Scientist: The target is the control of competence regulator ComK (YlbF/YmcA) from Selenomonadaceae, possibly just one domain: MNDLSVNEAYQGLIMQRVDVIDRAVMQRDEYLEREKALSELEIICQEAGKADFYLNMIDKLQKFEYLMASNCYALGVRDRIQMERMEII

The starting binder is a nanobody, numbered sequentially along its chain: QVQLVESGGGLVQAGGSLRLSCAASGFTFEILQMHWYRQAPGKEREWVAAIIPSSGSTHYADSVKGRFTISRDNAKNTVYLQMNSLKPEDTAVYYCNVKALTDGFGTEHYWGQGTQVTVSA

Predicted complex (target, then binder):
Amino acid sequence: MNDLSVNEAYQGLIMQRVDVIDRAVMQRDEYLEREKALSELEIICQEAGKADFYLNMIDKLQKFEYLMASNCYALGVRDRIQMERMEII
Amino acid sequence: QVQLVESGGGLVQAGGSLRLSCAASGFTFEILQMHWYRQAPGKEREWVAAIIPSSGSTHYADSVKGRFTISRDNAKNTVYLQMNSLKPEDTAVYYCNVKALTDGFGTEHYWGQGTQVTVSA
């Protein structure tokens, strides 16, 4: 059984590392292109009386982006550990 | 220092026309959306029209389609709202709004001070 304080500390670390990734990603051209596209889609939805649909879609997209980033970080840590074990014979 | 300055408001008879201007200055990062909003006394602020600088596309609330035209002078970061066939229900304070990237991270909405439009019967 995992210690709740250890799990809370690990989740806190993940949140901090995802924040570092977000800051770096926000400086890239791909982020600018994402913001341009979403900004136009927002207005298309608003004009159609579908502003709530857009907000719900953005919420889902952002939750998936966090999920992807957090899992990639955790997997990278585990892969690094595994690669070190394979190199120690 | 970002500034948005609206002008062109005033008193006009129903069926008349007005042209609003919004001069945007101080933006050093990408402008994503340019808007007009309005707020009548005792009512919530309502979206009126938008123009998307990257594509040039224009968008309107149903209540103003066919009567209002949003346009932009790319060289001056000035947005216009041509209001034709005005009705008393168009009476409101009209606000310019710009959504832009910031010099930090993310986006922000910037608001002007508003210009009063009054349409008499």

Where do they meet?

Colleague: On a helical surface. The target offers acidic E35, E40, E42 and E47, basic R23 and K36, and hydrophobic M26, L32 and I43 to the binder's three CDR loops and some framework residues. All structures and outcomes here are computed, not measured.

Scientist: Should E30Y/Q33R be avoided?

Colleague: Yes, predicted binding drops sharply, and no reliable pose emerges. In CDR1, E30 forms a salt bridge with the target's K36, while Q33 hydrogen-bonds to its S39 backbone and E42. Tyrosine removes the charge pairing and arginine may be too long, but either could be responsible.

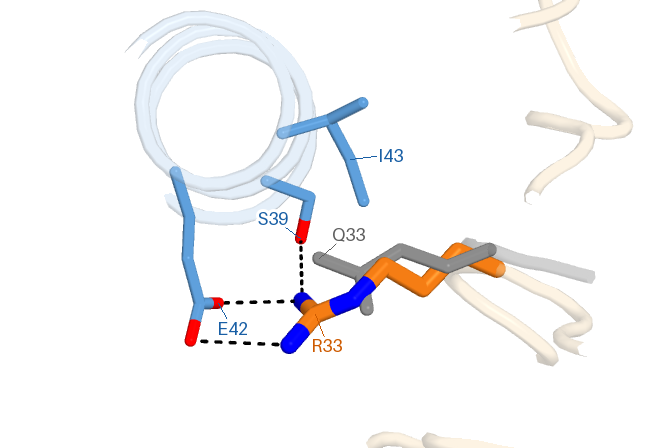
Q33R beside target S39, E42 and I43, with the old side chain gray, the new one orange and target residues blue. Only one of the repeated predictions is pictured each time, with dashes for its possible hydrogen bonds; some don't hold up in repeat predictions, and the text doesn't count them.

Scientist: If L32D/G106R were made, would binding suffer?

Colleague: Yes, badly, in the prediction, which leaves the binder's placement uncertain. Its CDR1 residue L32 rests against the target's E35 and K36, so aspartate could be repelled by E35. G106 in CDR3 only grazes target M26 and Y31, and may have little room for arginine.

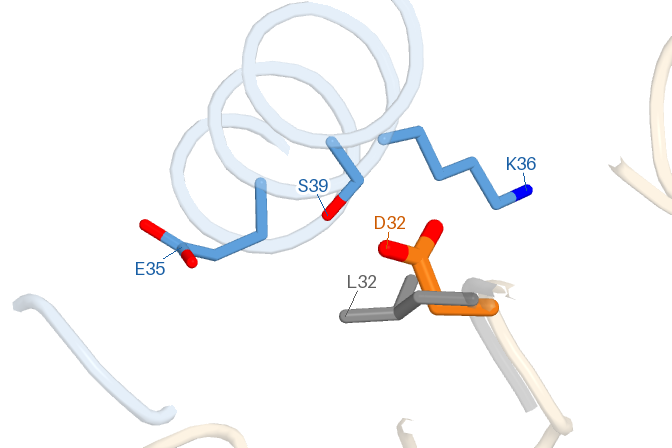
L32D overlaid on the earlier pose, near target E35, K36 and S39.

Scientist: Would K99Y/F105L/G106L be worth keeping?

Colleague: No, predicted binding declines steeply, with no dependable pose. These CDR3 substitutions remove K99's salt bridge to target E42 and the F105 ring that lies against target R23 and M26. Either loss could matter, as could the added bulk at 106.

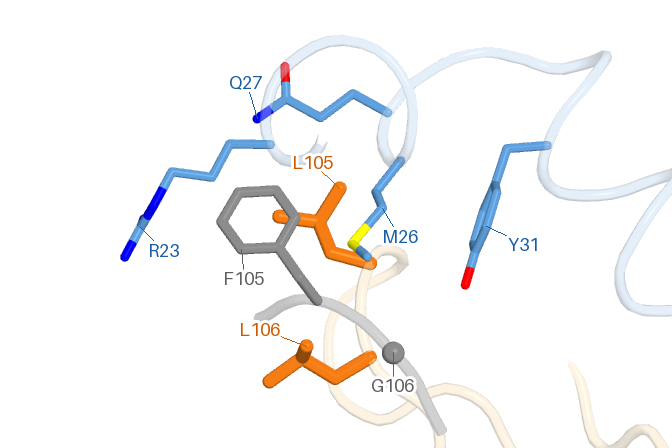
F105L/G106L overlaid on the earlier pose, near target R23, M26, Q27 and Y31.

Scientist: Is binding lower or higher after F105Y/T107S?

Colleague: Higher, as modelled, making this the best design so far and the base for further substitutions. In CDR3, Y105 still lies against target M26 but leaves R23, and S107 loses threonine's faint contact with target E35. Those contacts don't explain the gain, and neither substitution can be credited alone.

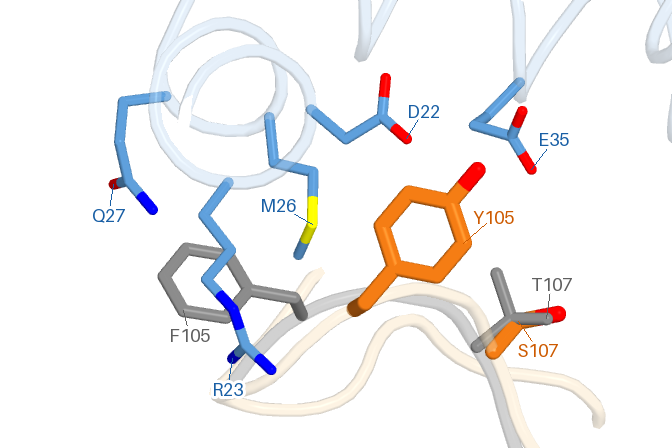
F105Y/T107S with target D22, R23, M26, Q27 and E35.

Scientist: Should we avoid S54T/S57T/L101Y?

Colleague: Yes, expected binding falls far below the best design so far, without a convincing pose. In CDR2, S54 touches target K36 and S57 hydrogen-bonds to target E40; in CDR3, L101 leans on target E35. Every replacement is bulkier, so crowding is plausible.

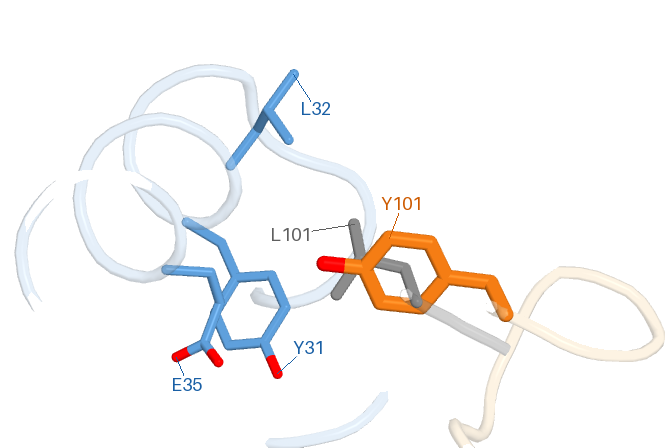
L101Y overlaid on the earlier pose, near target Y31, L32 and E35.

Scientist: Would binding suffer with L32S/K99S?

Colleague: Yes, a large loss is predicted, and the binder finds no clear position. Serine is probably too short to replace the binder's L32 against target E35 and K36, and it lacks the charge that pairs K99 with target E42.

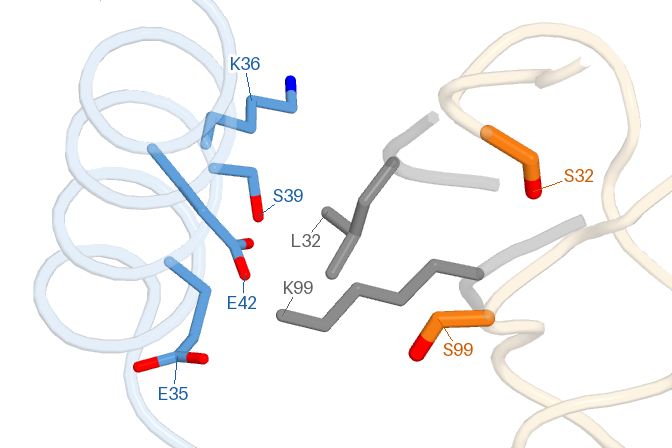
L32S/K99S overlaid on the earlier pose, near target E35, K36, S39 and E42.

Scientist: If L32Y/L101N were adopted, would it be worth keeping?

Colleague: No, computed binding declines heavily, leaving no trustworthy pose. Both binder leucines sit against target E35, whose side chain has a nonpolar stem beneath its charge. Leucine may fit that stem better than a broad ring or a polar amide.

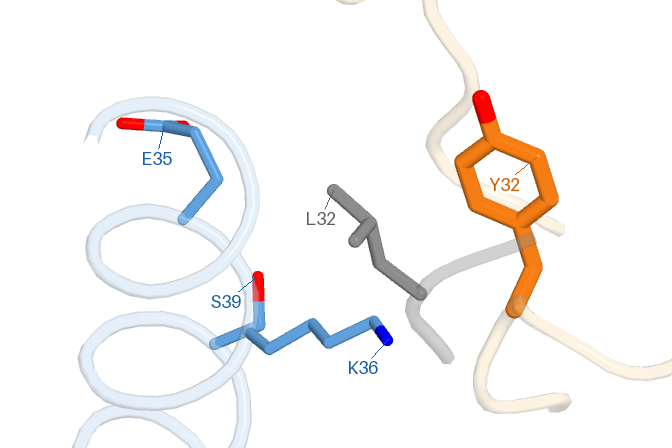
L32Y overlaid on the earlier pose, near target E35, K36 and S39.

Scientist: Does I52H/H59F/L101K leave binding lower or higher?

Colleague: Much lower, by prediction, with the pose unresolved. In CDR2, I52 and H59 both contact target I43, and H59 hydrogen-bonds to target E47. Histidine makes 52 more polar, while phenylalanine cannot form that bond. Any attraction between the new K101 and target E35 apparently fails to compensate.

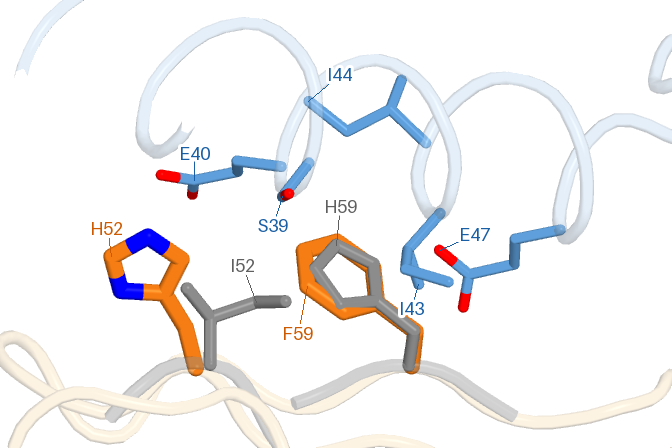
I52H/H59F overlaid on the earlier pose, near target S39, E40, I43, I44 and E47.

Scientist: Should E30L/H35F/S54D be avoided?

Colleague: Yes, modelled binding drops a long way, and no pose is credible. Leucine gives up E30's salt bridge to target K36, although aspartate at 54 puts a new negative charge near that lysine. Phenylalanine also enlarges CDR1's H35 against target I43. Their effects can't be separated.

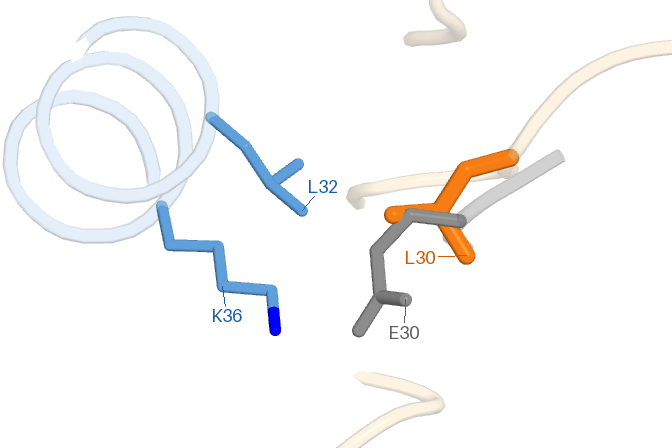
E30L beside target L32 and K36.

Scientist: If H59N/G104Y/Y105F were made, would binding suffer?

Colleague: Yes, it is predicted to weaken, though the binder stays docked. N59 preserves histidine's contacts with target I43 and E47, including the hydrogen bond. In CDR3, Y104 only brushes target M26, as glycine does, while F105 touches D22, M26 and Y31. Contacts also appear elsewhere, so they don't account for the decline.

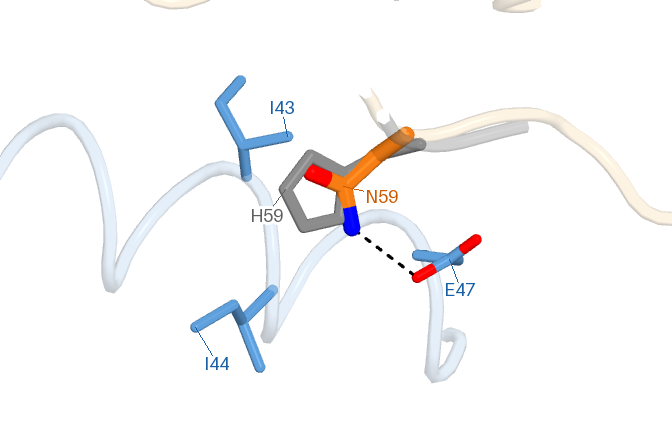
H59N beside target I43, I44 and E47.

Scientist: Is G104F/Y105M worth adopting?

Colleague: No, predicted binding declines. F104 has no consistent target contact, while M105 reaches target D22 and R23 as well as M26. This step and the previous one both put a ring at 104 and remove tyrosine from 105, so either change might be the cost.

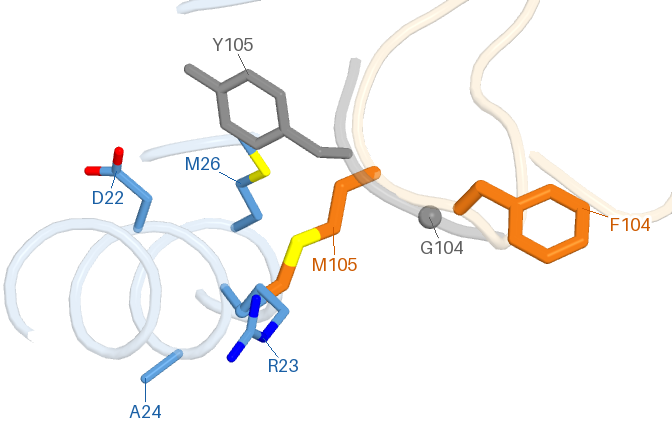
G104F/Y105M with target D22, R23, A24 and M26.

Scientist: Is binding lower or higher after E30F/S55K?

Colleague: Far lower, as computed, with no settled pose. Phenylalanine removes E30's salt bridge to target K36, and lysine replaces the CDR2 serine that hydrogen-bonds to target E40. Lysine suits E40's charge but may be too long for the gap.

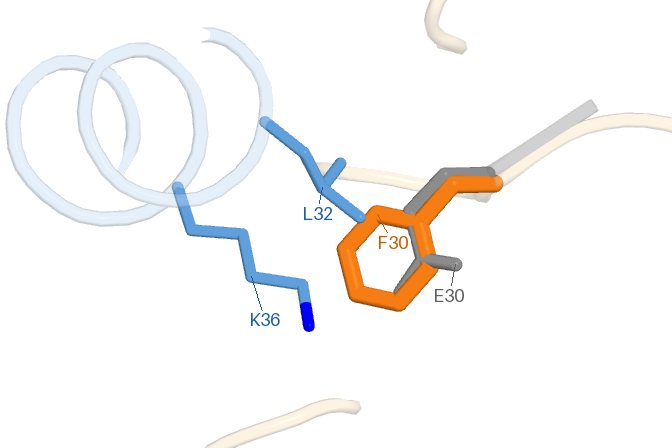
E30F overlaid on the earlier pose, near target L32 and K36.

Scientist: Should we steer clear of L32G/H35D/G104N?

Colleague: Yes, predicted binding plunges and the placement becomes unreliable. Glycine strips away the binder's L32 side chain from target E35 and K36, and aspartate puts a charge against hydrophobic target I43. Both seem likelier costs than N104, which replaces a glycine only skimming target M26.

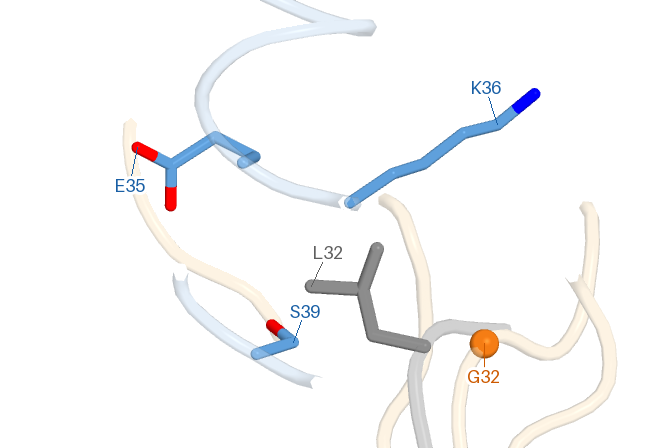
L32G overlaid on the earlier pose, near target E35, K36 and S39.

Scientist: Would S55L/S57T/L101P hurt binding?

Colleague: Yes, severely, according to the prediction, which yields no firm pose. Both serines hydrogen-bond to target E40; leucine cannot, and threonine adds a branch. Proline replaces L101's packing against target E35 and might also distort CDR3.

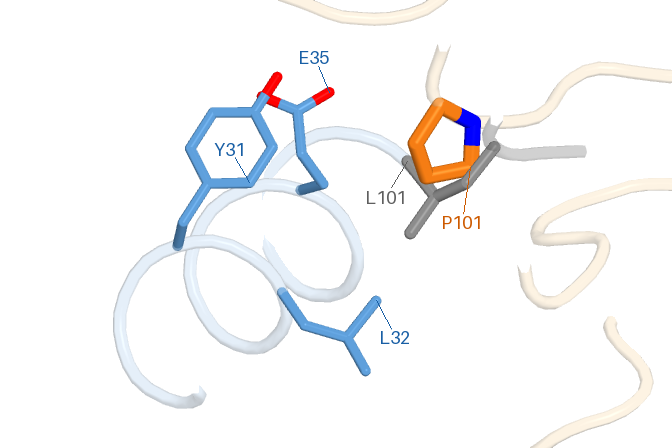
L101P with target Y31, L32 and E35.

Scientist: Would F29Y/Q33L be worth keeping?

Colleague: Yes, predicted binding improves, and this becomes the best design so far. In CDR1, position 29 has no lasting target contact either way. L33 trades glutamine's hydrogen bonds for packing against target S39, E42 and I43. The binder's K99 gains hydrogen bonds to target S39 and Y54, and framework Y37 gains one to Q46, while binder E30 and L32 stop packing against K36 and H35 leaves I43. A nonpolar side chain plausibly suits I43's surroundings, though Y29 could contribute indirectly.

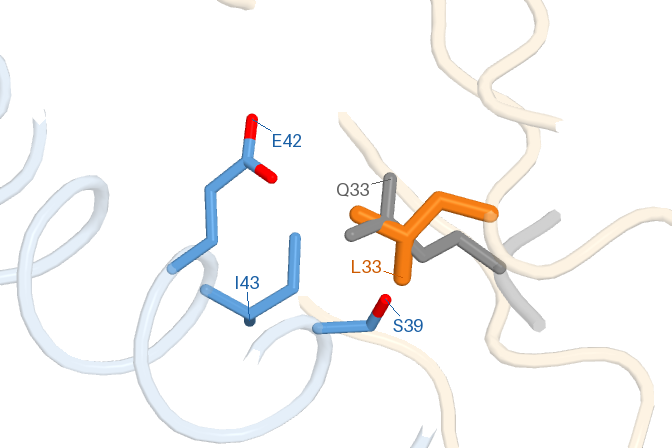
Q33L beside target S39, E42 and I43.

Scientist: After P53V/A100S/G104S, is binding lower or higher?

Colleague: Higher in the prediction, so these substitutions carry forward too. Position 53 in CDR2 and 100 in CDR3 make no regular target contact before or after, and S104 grazes target M26 and Y31 just as glycine does. The binder's Y105 gains packing against target R34, while E30 loses its salt bridge to K36. A shift in loop shape may be the benefit, but the contacts don't establish that.

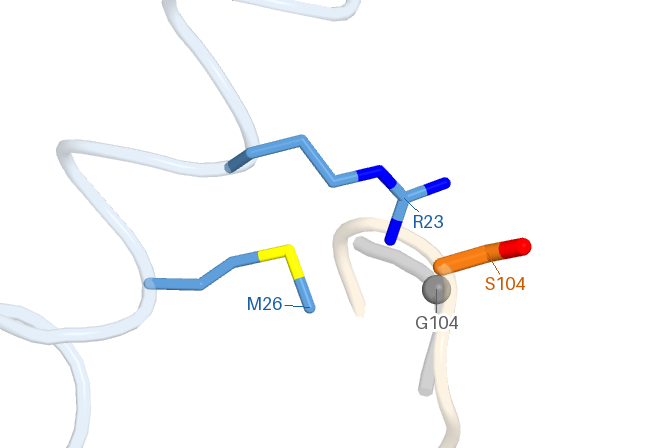
G104S beside target R23 and M26.

Scientist: Which design comes out best overall?

Colleague: That last one, carrying F29Y/Q33L/P53V/A100S/G104S/F105Y/T107S. It is predicted to bind far better than the start, with moderate confidence in its interface: QVQLVESGGGLVQAGGSLRLSCAASGFTYEILLMHWYRQAPGKEREWVAAIIVSSGSTHYADSVKGRFTISRDNAKNTVYLQMNSLKPEDTAVYYCNVKSLTDSYGSEHYWGQGTQVTVSA

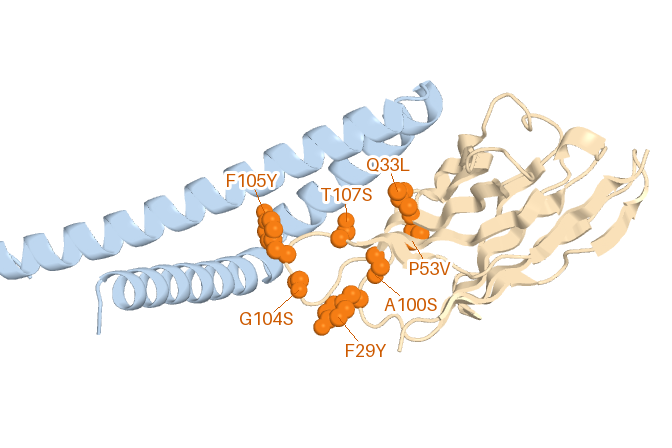
The final complex, with the target pale blue, the binder pale orange and side chains that differ from the start as orange spheres.

Scientist: So what does this target want from a binder?

Colleague: The predictions favor nonpolar packing around its I43, supplied by binder L33 and I52, with framework W47 against Q46 and E47, and leucine at 101 against E35. They favor polar partners for the surrounding side chains: binder K99 and H109 for target E42, H59 for E47, S107 for E35, and Y37 for Q46. The binder's Y105 does both jobs, lying against target D22, M26, Y31, R34 and E65 and hydrogen-bonding to E65.

They disfavor combinations that remove the binder's K99 charge, replace its leucines at 32 or 101, enlarge its serines at 54, 55 or 57, or put a ring at 104. Replacing binder E30 also accompanies large predicted losses, although its salt bridge is absent from the best design. Every step changes several residues, so each single-position preference remains an inference.